# Changing a nanobody against an HTH HARE-type domain

The target was an HTH HARE-type domain-containing protein from Lysobacter arseniciresistens, possibly just one domain of it.

Target sequence: MGQPPTIQQRVVDIATALVKKRPDGARFIDIELAVLKVMPDINRNTLRGALNRFGNNLPQGIIRPARGLYVTPDAWAKRDKTKPVPWRVDRQREK

Starting nanobody, numbered sequentially along the chain: DVQLQASGGGSVQAGGSLRLSCVASQNVVRDYFMGWYRQVPGSQRERVALIFGSVTYYAGSVEGRFTISRDNAKNSIYLQMNNLKPEDSAVYYCRAQDDDEYWGQGTQVTVSS

Predicted structure:
């Protein structure tokens, strides 16, 4: 049996799960919020370091086609190319 | 709409065990933030356990005694509660969250000393 997952691996696992479930991918802030939802007691510097390492060493199956946007290659290929990058959030979430 | 049905509560003596189940009406357990919360009368609901992806979280008061798990094929989550204490007595609720949140009806757990 392997060692318990590190904080880094847990962050990677959360980020990967989030990106893979979203057809439009996930932004950096969405990943950060998902991690905080699962691990609310994580040290903030530790979280930022882990997110930076995630962004600099993307796991297989995740790409970054634009700043702050993480998607699967399949989702990127299937995107609606007539629309702007899908994570531009000035959309009506509330606007 | 997602409907959640929690079950498995009951009365046990301190030191006993119970297993709660929560069945969702839609295939959401794999992809949503799923969790268990509890509430005693006069208090706010408190988070007991949460699962997302392969990662779990537990409140400090239950860590080591409670285990959340998931069965995607049955669209269900579970809470295994071991070494129960009177302070664990509460109504337990399951929750599914993505952009919106959905709550199940509660199931009562009563632990007598």
């Amino acid at each position: 049996m392997g060692q318990p997952p590190t904080i880094q691996q847990r962050v990677v696992d959360i980020a990967t799960a989030l990106v893979k479930k979203r057809p439009d991918g996930a932004r950096f802030i969405d990943i950060e919020l998902a991690v905080l939802k699962v691990m609310p007691d994580i040290n903030r510097n530790t979280l930022r370091g882990a997110l930076n390492r995630f962004g600099n060493n993307l796991p297989q199956g995740i790409i970054r086609p634009a700043r702050g946007l993480y998607v699967t290659p399949d989702a990127w290929a299937k995107r609606d190319k007539t629309k702007p990058v899908p994570w531009r959030v000035d959309r009506q979430r509330e606007k | 709409d997602v409907q959640l049905q929690a079950s498995g509560g009951g009365s046990v003596q301190a030191g006993g065990s119970l297993r709660l189940s929560c069945v969702a009406s839609q295939n959401v357990v794999r992809d949503y933030f799923m969790g268990w919360y509890r509430q005693v009368p006069g208090s706010q609901r408190e988070r007991v356990a949460l699962i997302f992806g392969s990662v779990t979280y537990y409140a400090g008061s239950v860590e080591g005694r409670f285990t959340i798990s998931r069965d995607n094929a049955k669209n269900s989550i579970y809470l295994q509660m071991n070494n129960l204490k009177p302070e664990d007595s509460a109504v337990y609720y399951c929750r599914a969250q993505d952009d919106d949140e959905y709550w199940g009806q509660g199931t009562q757990v009563t632990v007598s000393s």

All structures and binding outcomes here were computed predictions, with nothing measured in the lab.

## Trial 1: D31->G, S54->P and Q97->E

Changing the nanobody's D31->G in CDR1, S54->P in CDR2 and Q97->E in CDR3 was predicted to be helpful. D31 had rested against the target's K21, and glycine formed a backbone hydrogen bond to that lysine instead. Proline gave up serine's hydrogen bond to the target's D13 but stayed in contact with it. E97 lay along the target's K37, as glutamine had, and its negative charge added a salt bridge.

That charge pair was a plausible source of the gain, though the credit could not be divided among the changes. All three were kept, and this design became the reference, the best so far and the basis for the next trial.

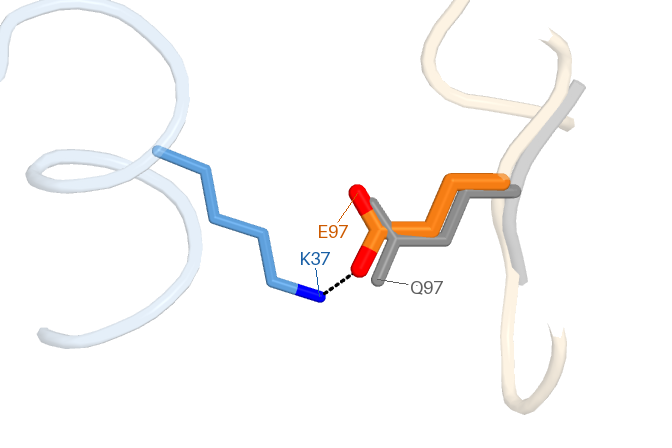
Q97->E beside the target's K37, with the old side chain in gray, the new one in orange and target residues in blue. Here and below, any dashes link polar atoms that lie close in one sampled model; some don't hold up in repeat predictions, and the text doesn't count them.

## Trial 2: F52->S, V55->D and Y57->R

The CDR2 combination F52->S, V55->D and Y57->R was strongly disfavored by the calculation. In the reference, F52 covered the target's I14, A17, L18 and K21, V55 touched its D13 and I14, and Y57 lay over its V38 and P40. The variant could not be placed reliably, so its contacts were unknown. Putting polar or charged groups across this largely hydrophobic surface probably removed much of what held the complex together.

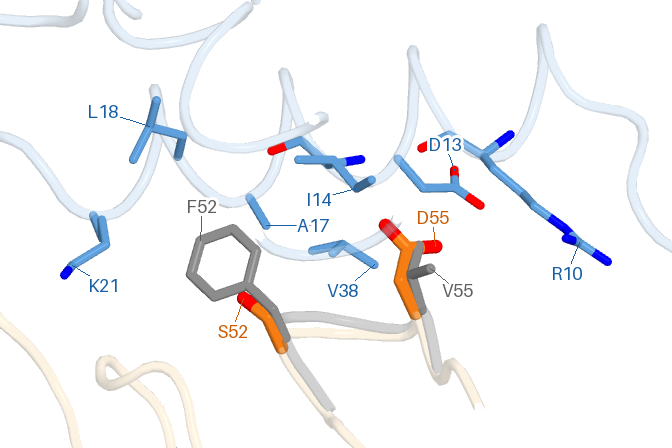
F52->S and V55->D, overlaid on the earlier design's pose, with the target's R10, D13, I14, A17, L18, K21 and V38.

## Trial 3: D98->Y

With D98->Y in CDR3, the nanobody was much less likely to bind, by the model. Aspartate had formed a salt bridge with the target's K21. Tyrosine reached the target's L18, K21 and R22 and hydrogen-bonded to R22, while the nanobody's V55 picked up the target's R10.

However, G31 and F52 both lost their hold on K21, and the framework residue R47 lost its hydrogen bond to the backbone of the target's V38. The ring's new contacts apparently could not repay the lost charge pair and the disturbance around it, and D98 stayed.

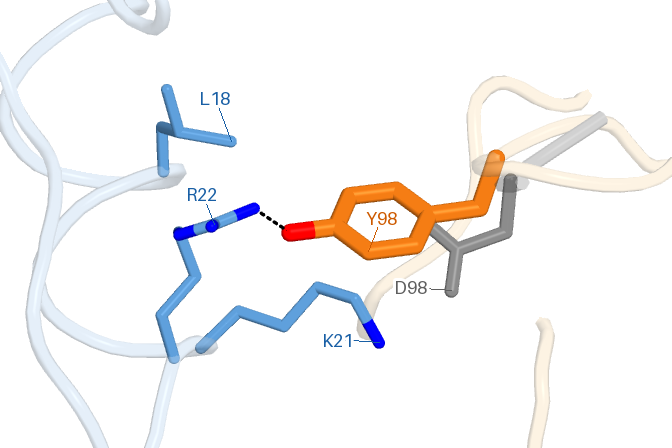
D98->Y with the target's L18, K21 and R22.

## Trial 4: V55->Q

On its own, V55->Q in CDR2 underperformed badly in silico. Valine had nestled against the target's D13 and I14, whereas the model found no dependable arrangement for the glutamine variant. A longer, polar side chain may have fitted poorly in a spot suited to a compact hydrophobic one. This suggested that V55->D could also have contributed to the drop in trial 2.

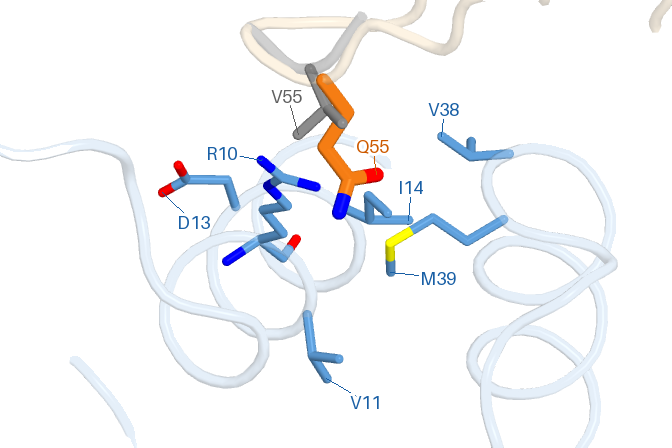
V55->Q, superimposed on the earlier design's pose, with the target's R10, V11, D13, I14, V38 and M39.

## Trial 5: G31->S

The calculation favored G31->S in CDR1, and the variant became the reference. Both residues made a backbone hydrogen bond to the target's K21, so the contacts did not explain the gain. Serine is less flexible than glycine and may have steadied the loop.

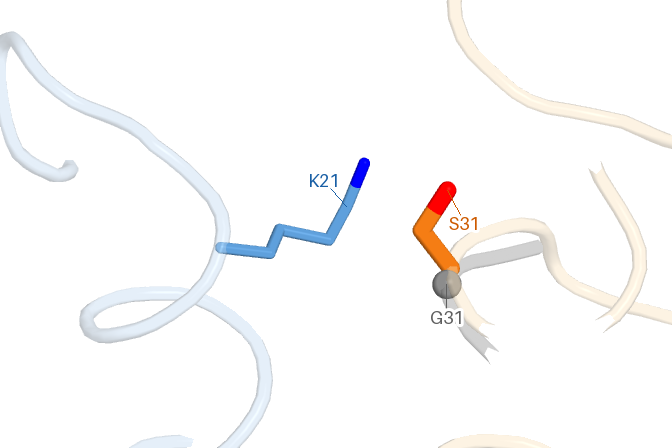
G31->S next to the target's K21.

## Trial 6: F52->V, P54->N and Y57->F

Together, F52->V, P54->N and Y57->F in CDR2 were predicted to be very harmful, and no trustworthy complex emerged. Valine offered much less surface than F52 had spread over the target's I14, A17, L18 and K21. Asparagine replaced the rigid proline beside the target's D13. In this reference, Y57 touched the target's V38, M39 and P40 and hydrogen-bonded to its D41, a bond that phenylalanine cannot make. Shrinking F52 was a reasonable suspect, but any of the changes could have mattered.

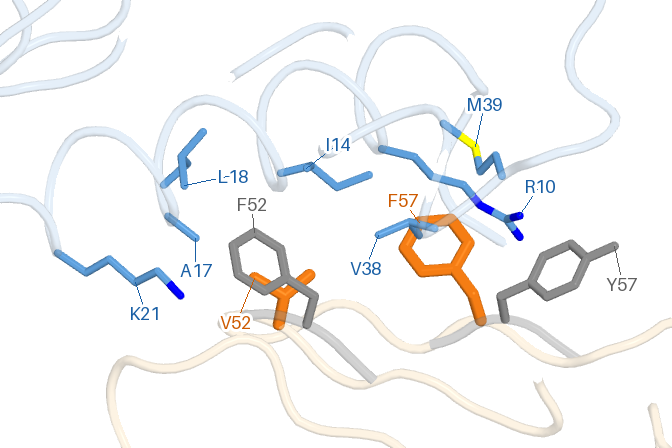
F52->V and Y57->F with the target's R10, I14, A17, L18, K21, V38 and M39.

## Trial 7: S31->G, F33->T and Y57->H

Combining S31->G and F33->T in CDR1 with Y57->H in CDR2 underperformed the reference by a wide margin in silico. G31 lost the backbone hydrogen bond and only grazed the target's K21. F33 had covered the target's A34, K37 and V38, but threonine no longer reached A34. Of tyrosine's partners, histidine retained just P40.

Elsewhere, the nanobody's L50 gained the target's P40 and D98 made a backbone hydrogen bond to its K37, while R47 lost its bond to K37 and F52 slipped off K21. The smaller side chains seemed to leave a thinner, shifted interface.

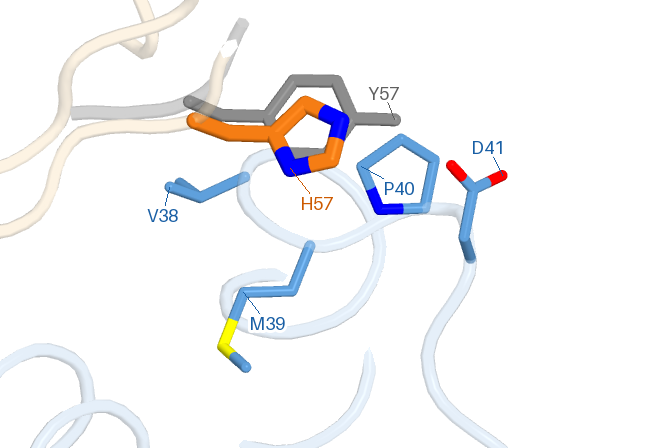
Y57->H with the target's V38, M39, P40 and D41.

## Trial 8: F33->W, Y57->V and E97->W

The model rated a design with F33->W, Y57->V and E97->W, one change in each CDR, far less likely to bind. It gave no convincing placement. F33 and E97 had both contacted the target's K37, so two tryptophans may have crowded that spot while removing the salt bridge. Valine also lacked the reach of Y57 across the target's V38, M39, P40 and D41. These possible causes could not be separated.

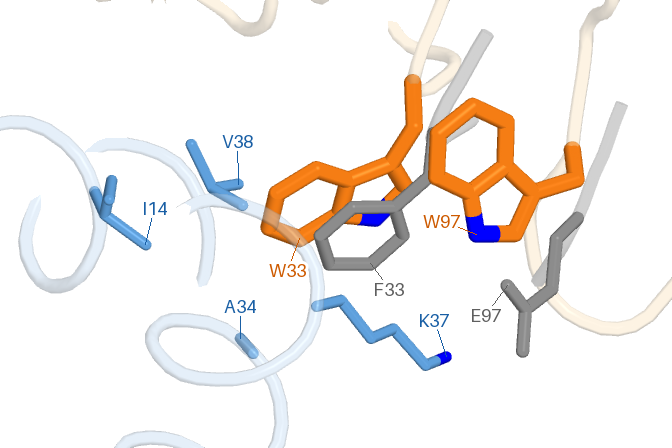
F33->W and E97->W with the target's I14, A34, K37 and V38.

## Trial 9: V28->I, F33->H and Y57->D

V28->I and F33->H in CDR1, made alongside Y57->D in CDR2, were heavily disfavored by the calculation, which left the binding geometry uncertain. V28 had made no lasting contact with the target. The other changes looked more consequential, since they put a more polar ring by the target's A34, K37 and V38, and a short acid where tyrosine had covered its V38, M39 and P40.

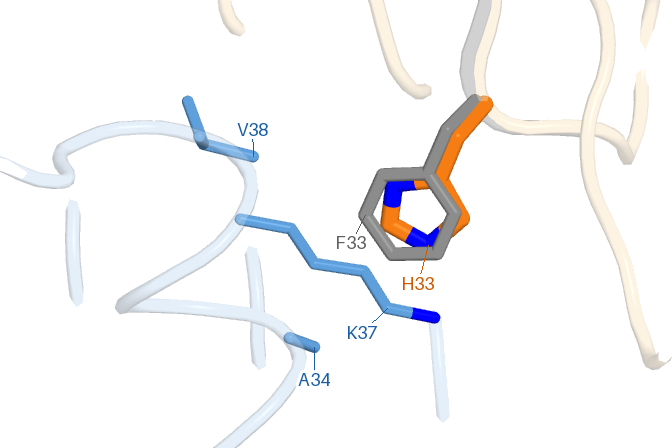
F33->H, laid over the earlier design's pose, with the target's A34, K37 and V38.

## Trial 10: L50->Y, F52->G and Y57->F

A large predicted loss followed L50->Y, F52->G and Y57->F in CDR2. The variant had no reliable position on the target. L50 had touched the target's V38, where tyrosine may have been too bulky. Glycine removed the entire ring that covered the target's I14, A17, L18 and K21, and F57 lacked the hydroxyl for bonding to its D41. As in trial 6, Y57->F came with the loss of F52, so its own effect remained unknown.

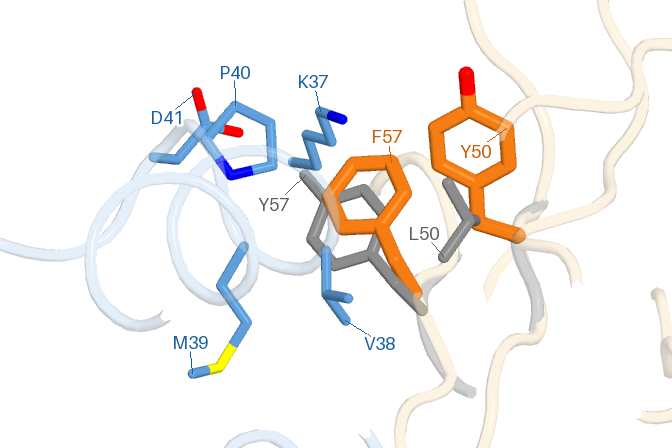
Y57->F and L50->Y, shown on the earlier design's pose, with the target's K37, V38, M39, P40 and D41.

## Trial 11: Y57->W

The single CDR2 change Y57->W greatly outperformed the reference in silico and took its place. Tryptophan kept tyrosine's contacts with the target's V38 and P40, but gave up the contact with M39 and the hydrogen bond to D41.

The contacts alone therefore did not account for the gain. The broader ring may have covered the valine and proline more effectively, where the target's helix runs into a loop. The hydrogen bond to D41 was evidently dispensable with tryptophan here.

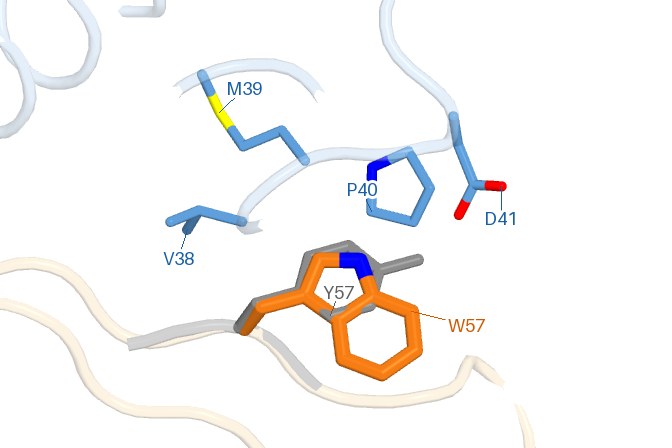
Y57->W with the target's V38, M39, P40 and D41.

## Trial 12: F33->H

Made alone, F33->H in CDR1 was predicted to be severely harmful. Phenylalanine had sat against the target's A34, K37 and V38, and with histidine the model could not settle on a complex. The smaller, more polar ring was probably a poor match for these side chains, including the hydrocarbon stem of the lysine. This change might have been enough to explain trial 9.

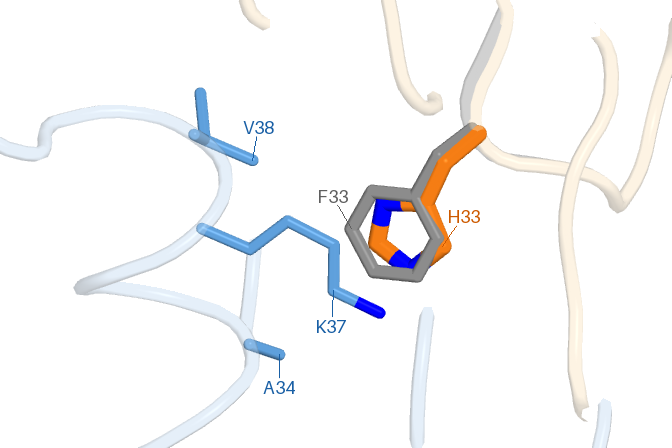
F33->H, overlaid on the earlier design's pose, with the target's A34, K37 and V38.

## Trial 13: D100->N

D100->N in CDR3 was predicted to be harmless but brought no clear gain, so it was not kept. Neither side chain engaged the target consistently, which likely explained why removing this charge mattered so little.

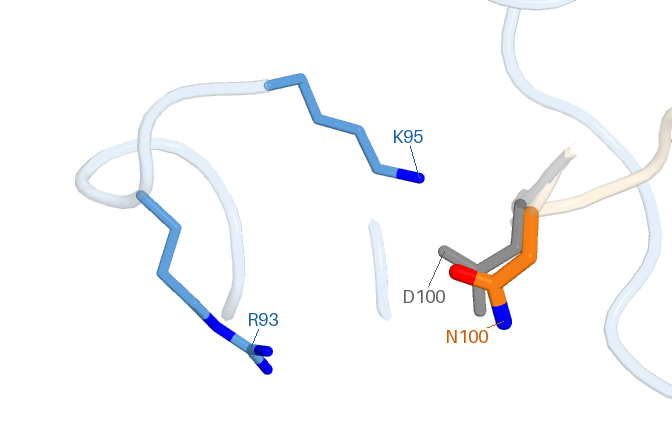
D100->N with the target's R93 and K95.

## Trial 14: D98->F, D99->N and Y102->H

The calculation disfavored the CDR3 changes D98->F, D99->N and Y102->H. Phenylalanine traded the salt bridge with the target's K21 for contact with its R22, while positions 99 and 102 had no stable target partner before or after.

The nanobody's R47 and L50 gained the target's P40, and W57 hydrogen-bonded to its D41, but R47 lost its bonds to the backbone of K37 and V38. The change at 98 was not isolated, yet the result echoed trial 3, where an aromatic ring also seemed a poor exchange for the charge pair.

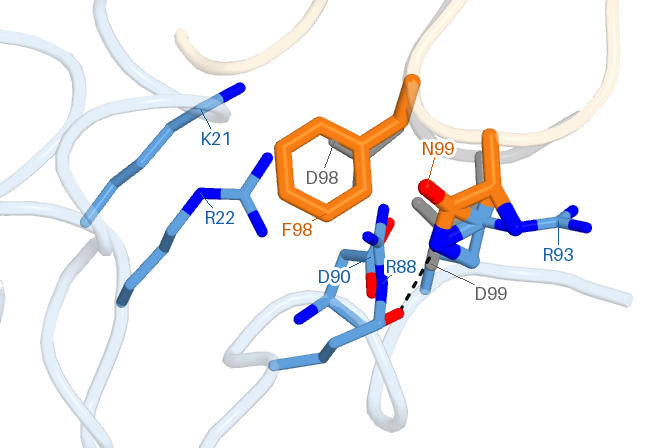
D98->F and D99->N with the target's K21, R22, R88, D90 and R93.

## Trial 15: D98->P

D98->P in CDR3 left the nanobody far less likely to bind, according to the model, and without a credible bound position. Proline could not replace the salt bridge to the target's K21 and may also have distorted the loop. Tyrosine, phenylalanine and proline all removed the negative charge, the simplest common explanation for their results.

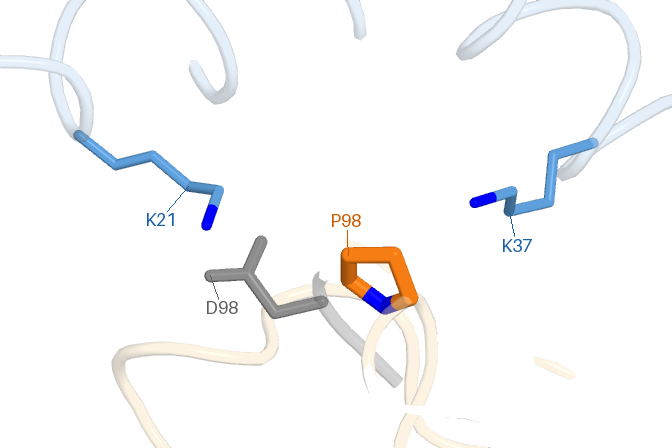
D98->P, superimposed on the earlier design's pose, with the target's K21 and K37.

## Trial 16: S31->D, W57->D and E97->D

Placing an aspartate in each CDR, through S31->D, W57->D and E97->D, underperformed in silico. D31 kept serine's backbone hydrogen bond and close contact with the target's K21. D57 formed a salt bridge with the target's R10 and touched V38 and M39, but left P40. The shorter D97 retained the salt bridge to the target's K37 without lying against it.

The nanobody's R47 and L50 met P40 instead, and R47 exchanged its bonds to the backbone of K37 and V38 for a salt bridge with the target's D41. The new charge pairs apparently did not make up for the lost packing and backbone bonds.

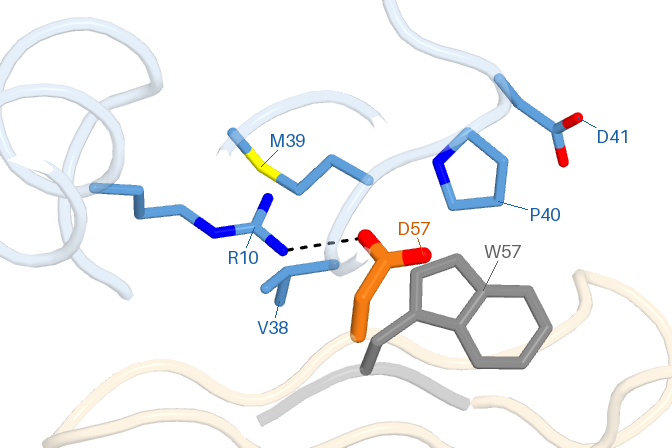
W57->D with the target's R10, V38, M39, P40 and D41.

## Trial 17: P54->S, W57->D and E97->D

P54->S and W57->D in CDR2, with E97->D in CDR3, were predicted to be harmful. Serine only brushed the target's D13, where proline had sat closely, and the nanobody's S31 no longer rested against the target's K21. D57, D97, R47 and L50 rearranged just as in trial 16. The repeat pointed to the shared W57->D and E97->D as the likely cause, without distinguishing between them.

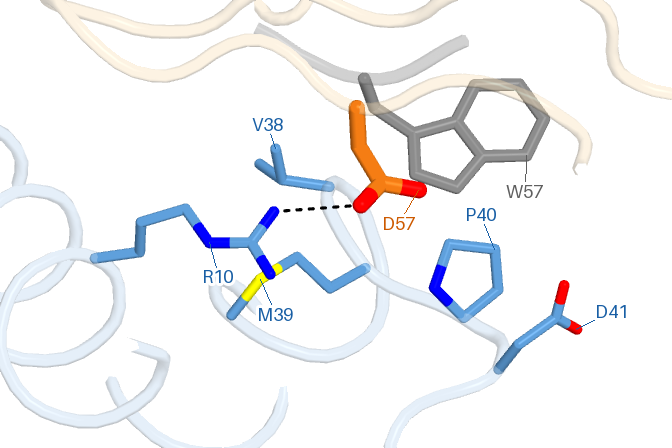
W57->D in this variant, with the target's R10, V38, M39, P40 and D41.

## The final design

The best design came from trial 11 and differed from the start by D31->S, S54->P, Y57->W and Q97->E. It far outperformed the starting nanobody in silico, and its interface was predicted with confidence.

Final sequence: DVQLQASGGGSVQAGGSLRLSCVASQNVVRSYFMGWYRQVPGSQRERVALIFGPVTWYAGSVEGRFTISRDNAKNSIYLQMNNLKPEDSAVYYCRAEDDDEYWGQGTQVTVSS

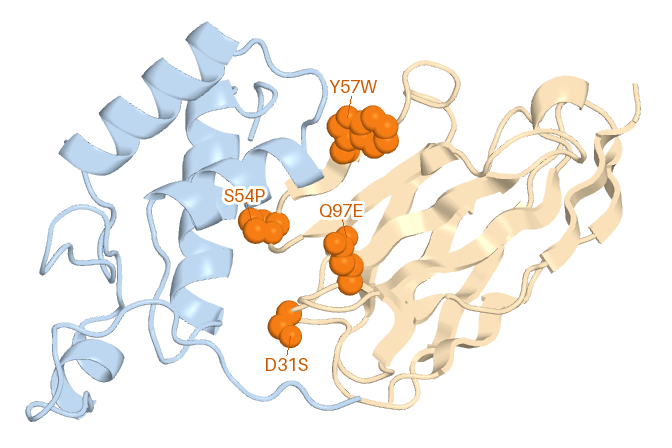
The whole final complex, with the target in pale blue, the nanobody in pale orange and side chains that differ from the start as orange spheres.

## What the predictions favor for this target

The predictions favored hydrophobic cover for the target's helical face, with the nanobody's F52 over I14, A17, L18, K21 and V38, and F33 over A34, K37 and V38. They preferred compact valine at 55, by the target's I14, and broad tryptophan at 57, over its V38 and P40. L50 also touched V38, and P54 met D13, though neither was tested alone.

Around this core, the favored design paired acids with the target's lysines, D98 with K21 and E97 with K37, with firmer evidence for D98. Serine beat glycine at 31, and the framework's R47 bonded to the target's backbone at K37 and V38.

The results argued against making 33 or 55 polar and against removing the charge at 98. Shrinking 52 or 57 also fared poorly, although only in combination with other changes. Extra salt bridges and hydrogen bonds were no guarantee of better predicted binding when they came at the cost of the existing fit.